The binder covered a patch of loops and short strands on a ricin-domain protein from Streptomyces. The patch offered an exposed tryptophan and small nonpolar side chains, with arginines on one flank and acidic residues on another. Every structure and every effect on binding that I describe came from computation, and none from a laboratory test.

The target sequence: GVRIGGRSLKPALVSTTLPGDGTVYRLVARHSGQAADVVGRRTTDGTPIQQWPLLDQTNQKWTFVKTGDGYYKIKGVGSGKLLEIGGLSRADGGTAGIWGDAAAPQQHWAVTPTGDGHFVLINRYSGLSLAVDEGSTANAAAVEQQPYTSQTHQQWKIVPF

The starting binder, 65 residues long: QLSPEELKLPKAERERRLRIIKLKDEIRKLAVVVQHYYKKGNQKQSDIWAERLHEVFRKLREAKA

Modelled complex:
Amino acid sequence: GVRIGGRSLKPALVSTTLPGDGTVYRLVARHSGQAADVVGRRTTDGTPIQQWPLLDQTNQKWTFVKTGDGYYKIKGVGSGKLLEIGGLSRADGGTAGIWGDAAAPQQHWAVTPTGDGHFVLINRYSGLSLAVDEGSTANAAAVEQQPYTSQTHQQWKIVPF
Amino acid sequence: QLSPEELKLPKAERERRLRIIKLKDEIRKLAVVVQHYYKKGNQKQSDIWAERLHEVFRKLREAKA
């Protein structure tokens, strides 16, 4: 980072690899090595997201679609629906789920490199980061939003299948 | 178990927090069952229990709302 004036280097110098159109990815929580997983492989609106061991199943497959104004929609391959924070929550602990595209900001994410190969996913509506509840490493721990505190349960590797 | 600070909260909030704790515990237990059947290659039973897991997650989301 550039020290004078507090300006950081452009994102490309911190990370040059943002998600590409058409590529299918896993979202892997840094702390646990587990995937963001649509519970029960269900496709209905409001289906929650958990962390779960890596599987070759469509409920752990995601595509990134640019909004055109600097954010991404994160679309589940199994459902065609978007990763969102339910209920328009702005609260710590608001639950992640899938929902049909409503052109709404809780369905849009800033994809922010950490500089070491991981990413912070910031919800456009709340400003909070996608995270695993209580930093748990257990199967089925809930995926939710939390204020960003630079902890590894709030950091994700975006891994091509 | 609520913390000493949480025990000072109004009754309705204590009950909500206890319900959230109970739902998270149920989720953890169901995840063990789902994984058990998956590892045994019994996808039918794994899916049945995953449906149950989904329902408890739904209740957790409602309780946190």

The binder's second helix lay across target Trp52, while its third ran past target Val39, Arg42 and Pro48. A script made each trial's edits on the current lead, the best binder up to that point.

## Trial 1: position 54

With His54 to Phe, on the third helix, the predicted interaction benefited greatly. Histidine had hydrogen-bonded to target Arg42 and rested against it, Thr47 and Pro48. Phenylalanine gave up the bond but kept the packing and reached Val39, suggesting that this spot preferred a nonpolar group. This variant became the current lead.

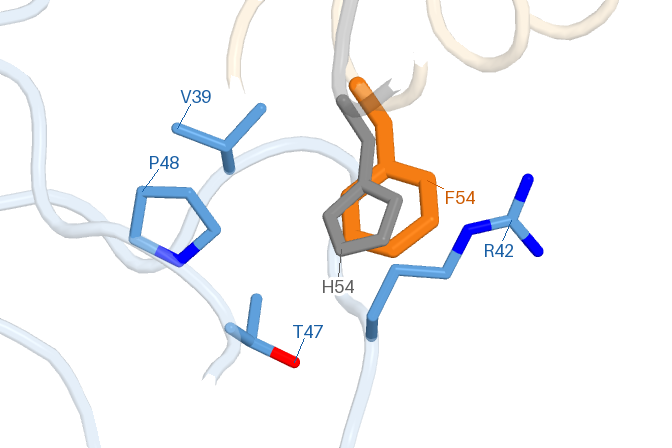
His54 to Phe beside target Val39, Arg42, Thr47 and Pro48, with the old side chain gray, the new one orange and target residues blue. Here and below, any dashes link polar atoms that lie close in one sampled model; only those that persist from model to model count as bonds in the text.

## Trial 2: position 64

Lys64 to Met severely compromised predicted affinity. Near the binder's C-terminus, the lysine had touched target Thr95 and formed a salt bridge with Glu144. The variant could not be placed reliably on the target, probably because methionine offered length without charge.

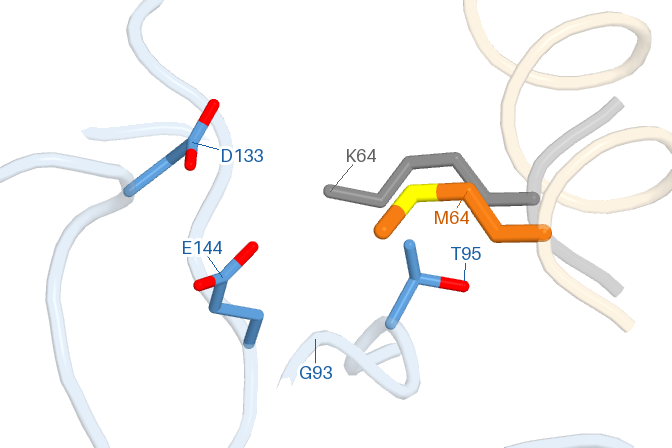
Lys64 to Met near target Thr95, Asp133 and Glu144.

## Trial 3: positions 31, 51 and 61

I'd call Ala31 to Pro, Glu51 to Ala and Arg61 to Glu a heavy loser for predicted binding. No convincing complex emerged. Ala31 had sat against target Trp52 and Asn139, Glu51 had paired with Arg42, and Arg61 had hydrogen-bonded to Gly46 and Thr95. A helix-breaking proline, a deleted charge and a reversed charge were all plausible culprits.

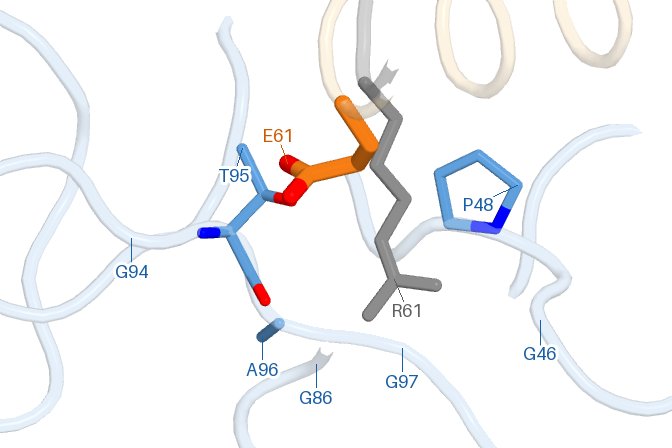
Arg61 to Glu, laid onto the earlier pose, near target Gly46, Pro48 and Thr95.

## Trial 4: position 24

If tested, Lys24 to Tyr would be expected to come out far behind the current lead. This second-helix lysine had formed salt bridges with target Asp133 and Glu134, which tyrosine could not replace. The binder's placement became uncertain, again suggesting that this acidic flank wanted positive charge.

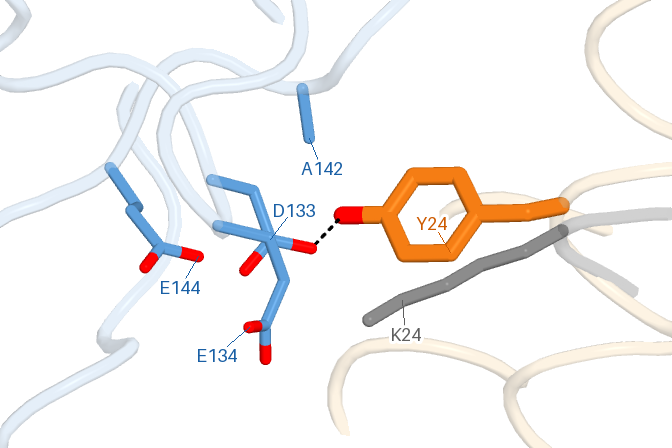
Lys24 to Tyr near target Asp133 and Glu134.

## Trial 5: positions 27 and 38

With Ile27 to Arg and Tyr38 to Glu, the modelled interaction benefited. Arginine kept isoleucine's contact with target Ala140 and added a hydrogen bond to its backbone. Glutamate traded tyrosine's packing against target Leu55 for packing and a hydrogen bond with Trp52. Polar partners apparently suited this face of the second helix, though I could credit neither edit alone. Both went into the current lead.

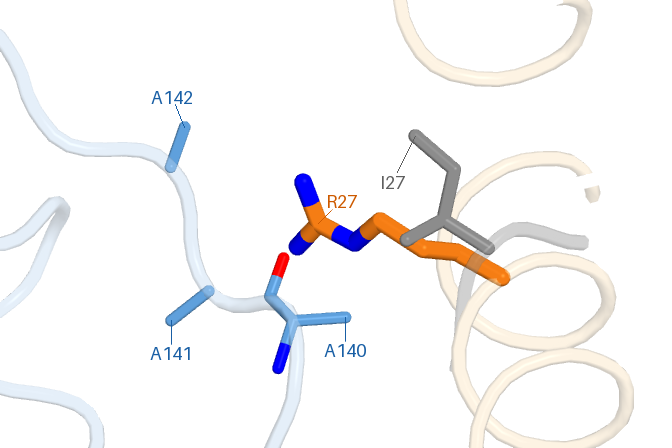
Ile27 to Arg beside target Ala140, Ala141 and Ala142.

## Trial 6: positions 27 and 57

Arg27 to Val with Phe57 to Tyr badly compromised computed affinity. Valine still touched target Ala140 but lost the backbone bond. Tyrosine kept phenylalanine's packing against target Val39, Pro48, Gln50, Ala140 and Ala142, and added hydrogen bonds to the backbone from Ala140 to Ala142. These contacts did not readily explain so large a drop.

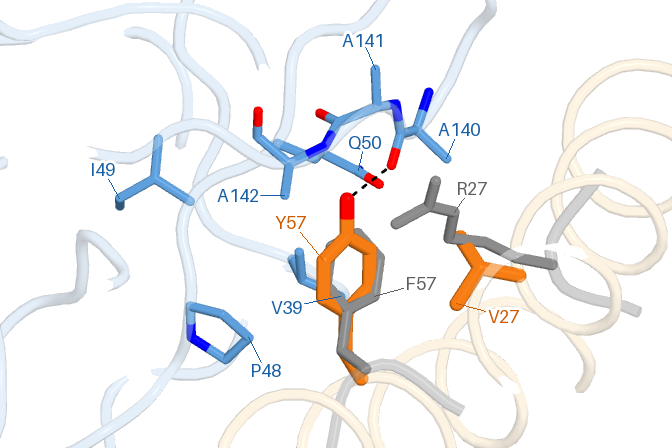
Phe57 to Tyr and Arg27 to Val, with target Val39, Pro48, Gln50 and Ala140 to Ala142.

## Trial 7: position 46

I'd call Ser46 to Ala roughly neutral for predicted binding. Neither side chain made lasting contact with the target from this third-helix position, so the current lead kept its serine.

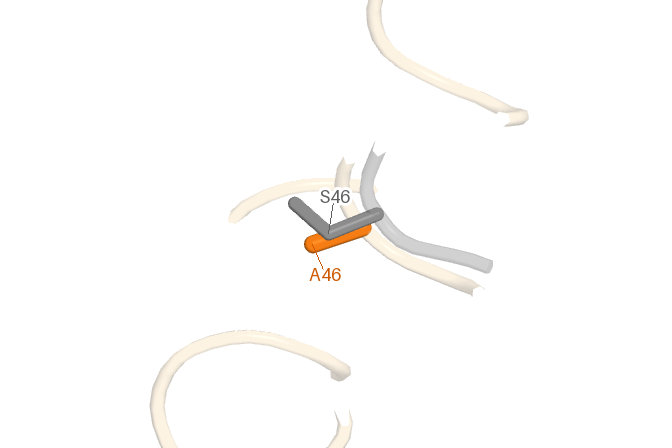
Ser46 to Ala, with no target residue close enough to draw.

## Trial 8: positions 35, 43 and 51

Gln35 to Thr, Gln43 to Asp and Glu51 to Gly were together predicted to come out behind the current lead. Threonine retained a hydrogen bond to target Asn139 but no longer lay against Trp52. Aspartate lost glutamine's contacts with target Arg41 and Gln57, and glycine removed the salt bridge to Arg42. Every side chain had shortened, so lost reach was a likely cause.

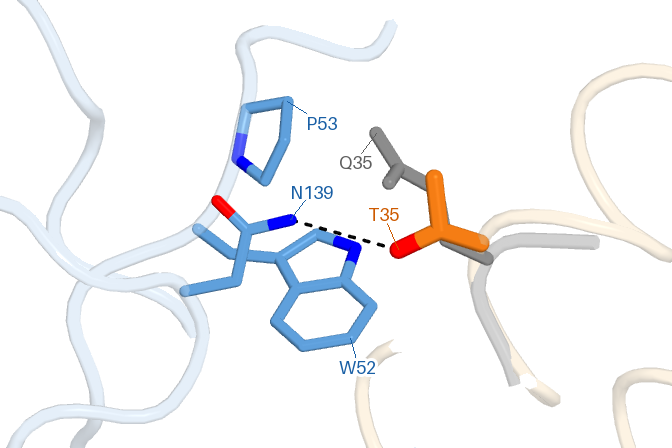
Gln35 to Thr near target Trp52, Pro53 and Asn139.

## Trial 9: positions 38, 53 and 61

With Glu38 to Tyr, Leu53 to Ile and Arg61 to Trp, the predicted interaction suffered. Tyrosine returned to target Leu55, giving up the hydrogen bond to Trp52, which may have been the cost. Isoleucine kept leucine's contact with target Ala140 and added Trp52. Tryptophan, like the arginine it replaced, only grazed target Thr95.

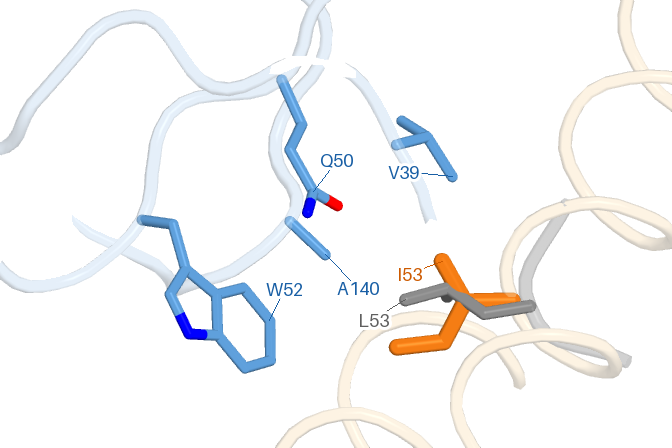
Leu53 to Ile among target Val39, Gln50, Trp52 and Ala140.

## Trial 10: positions 47, 54 and 57

Asp47 to Arg, Phe54 to Leu and Phe57 to Thr sharply compromised modelled affinity, and the binder settled in a different pose. The salt bridge from Asp47 to target Arg41 vanished. Leu54 now met target Gly46 and Thr57 met Thr95, away from the phenylalanines' site around Pro48. Repulsion from the target's arginines or lost nonpolar surface could have driven the shift.

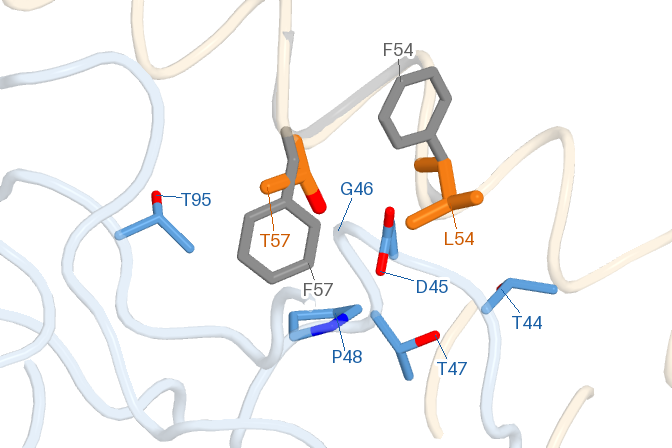
Phe57 to Thr and Phe54 to Leu, with the old binder laid onto the new pose, near target Gly46, Pro48 and Thr95.

## Trial 11: position 53

I'd call Leu53 to Gly a big loser for predicted binding. Leucine had rested against target Ala140, whereas glycine made no stable contact. The edit probably left a gap and may also have loosened the third helix.

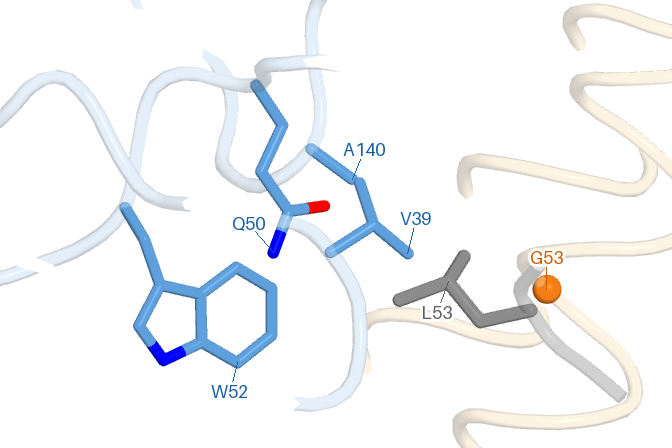
Leu53 to Gly among target Val39, Gln50, Trp52 and Ala140.

## Trial 12: positions 35, 38 and 53

If tested, Gln35 to Asn, Glu38 to Arg and Leu53 to Ile would be expected to trail the current lead. Asparagine scarcely reached glutamine's partners, target Trp52 and Asn139. Arginine lay against target Leu55 instead of bonding to Trp52, while isoleucine again touched Trp52 and Ala140. As in trial 9, losing Glu38 came together with gaining Ile53, so I could not separate their effects.

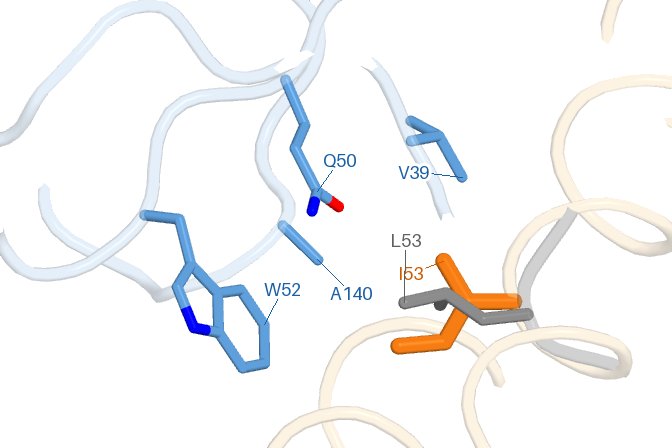
Leu53 to Ile beside target Val39, Gln50, Trp52 and Ala140.

## Trial 13: positions 35, 54 and 57

With Gln35, Phe54 and Phe57 each changed to Leu, the computed interaction benefited. Leu35 exchanged the hydrogen bond to target Asn139 for broader packing across Trp52, Pro53 and Leu55. Leu54 held target Arg42 and Pro48 and picked up Val39, while Leu57 retained only Val39. The smaller side chains may have let the helices settle differently, since binder Leu53 now reached target Trp52, although Arg27 lost its backbone bond. All three leucines entered the current lead, sharing the credit.

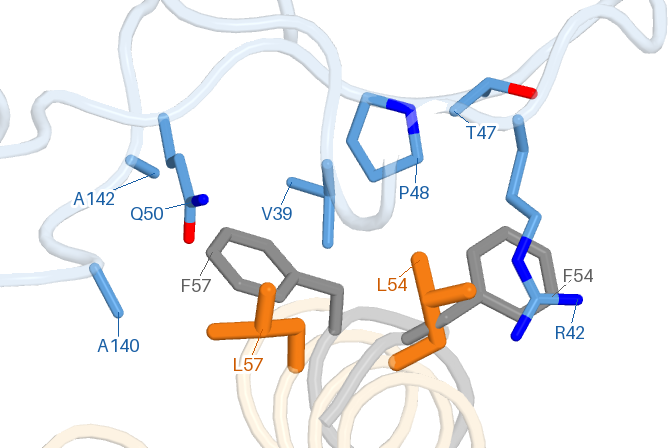
Phe57 to Leu and Phe54 to Leu, with target Val39, Arg42, Pro48 and Gln50.

## Trial 14: position 31

Ala31 to Met greatly compromised predicted affinity. Alanine had fitted against target Trp52, and with methionine there was no trustworthy pose. I inferred that the second helix passed too close to the tryptophan to admit a long side chain.

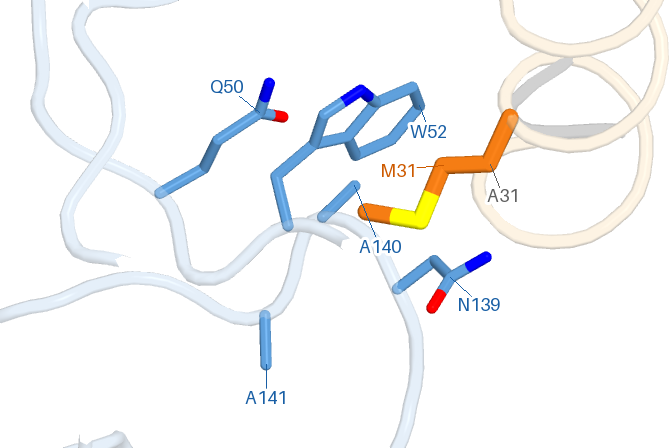
Ala31 to Met, laid onto the earlier pose, near target Gln50, Trp52 and Asn139.

## Trial 15: positions 27 and 38

I'd call Arg27 to Ile with Glu38 to Phe a major loser for modelled binding. Arginine had touched target Ala140, and glutamate had hydrogen-bonded to Trp52 while contacting Leu55. The variant found no dependable placement, perhaps because neither new side chain could form hydrogen bonds.

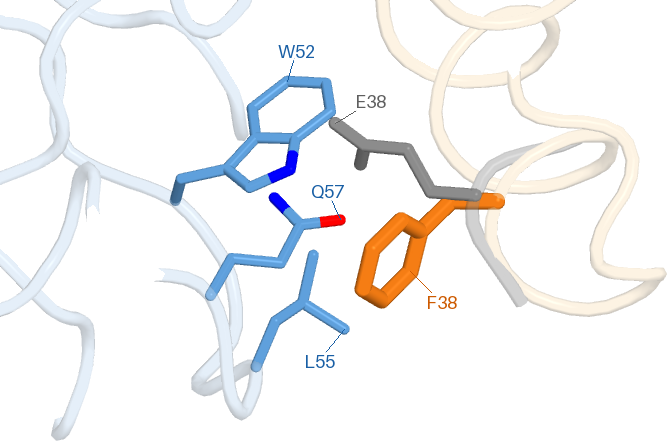
Glu38 to Phe, laid onto the earlier pose, near target Trp52, Leu55 and Gln57.

## Trial 16: positions 27 and 34

Arg27 to Leu with Val34 to Phe was predicted to come out far behind the current lead. Position 27 still touched target Ala140 and position 34 still touched Trp52, but binder Asp47 and Gln43 both lost target Arg41. The bulky ring may have pushed that end of the binder away, though the arginine's removal could also have mattered.

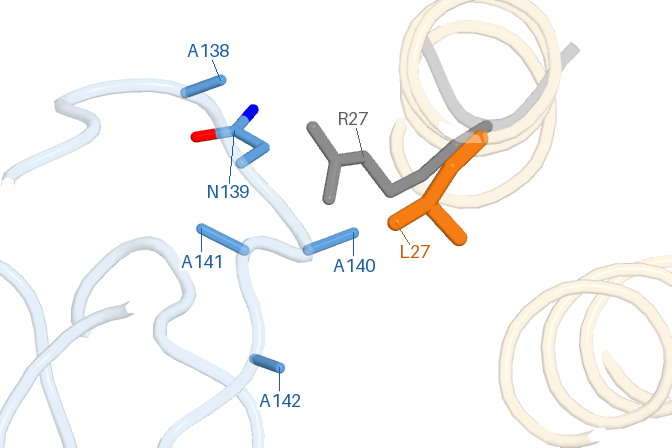
Arg27 to Leu beside target Asn139, Ala140 and Ala141.

## What the target wanted

The best design came from trial 13, with a confidently modelled interface and far better predicted binding than the start. It carried Ile27 to Arg, Gln35 to Leu, Tyr38 to Glu, His54 to Leu and Phe57 to Leu.

Its sequence: QLSPEELKLPKAERERRLRIIKLKDERRKLAVVVLHYEKKGNQKQSDIWAERLLEVLRKLREAKA

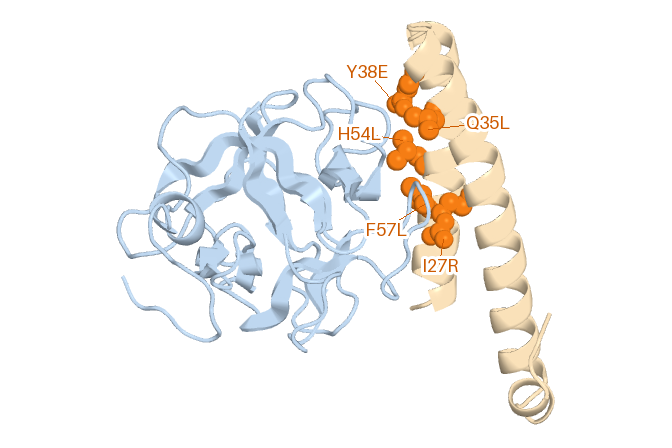
The final complex, with the target pale blue, the binder pale orange and side chains that differ from the start as orange spheres.

The predictions favored a compact nonpolar center. Binder Ala31, Val34, Leu35 and Leu53 surrounded target Trp52, with Glu38 adding a hydrogen bond, while Leu54 and Leu57 covered target Val39. Around that center they favored complementary charges: binder Lys24 and Lys64 facing target Asp133 and Glu134, and binder Asp47 and Glu51 facing target Arg41 and Arg42.

The clearest things to avoid, from single edits, were uncharged replacements for either lysine, a long side chain at 31 and glycine at 53. Predicted binding also fell whenever Arg27 or Glu38 was replaced, so I would keep both, although those trials always included other edits.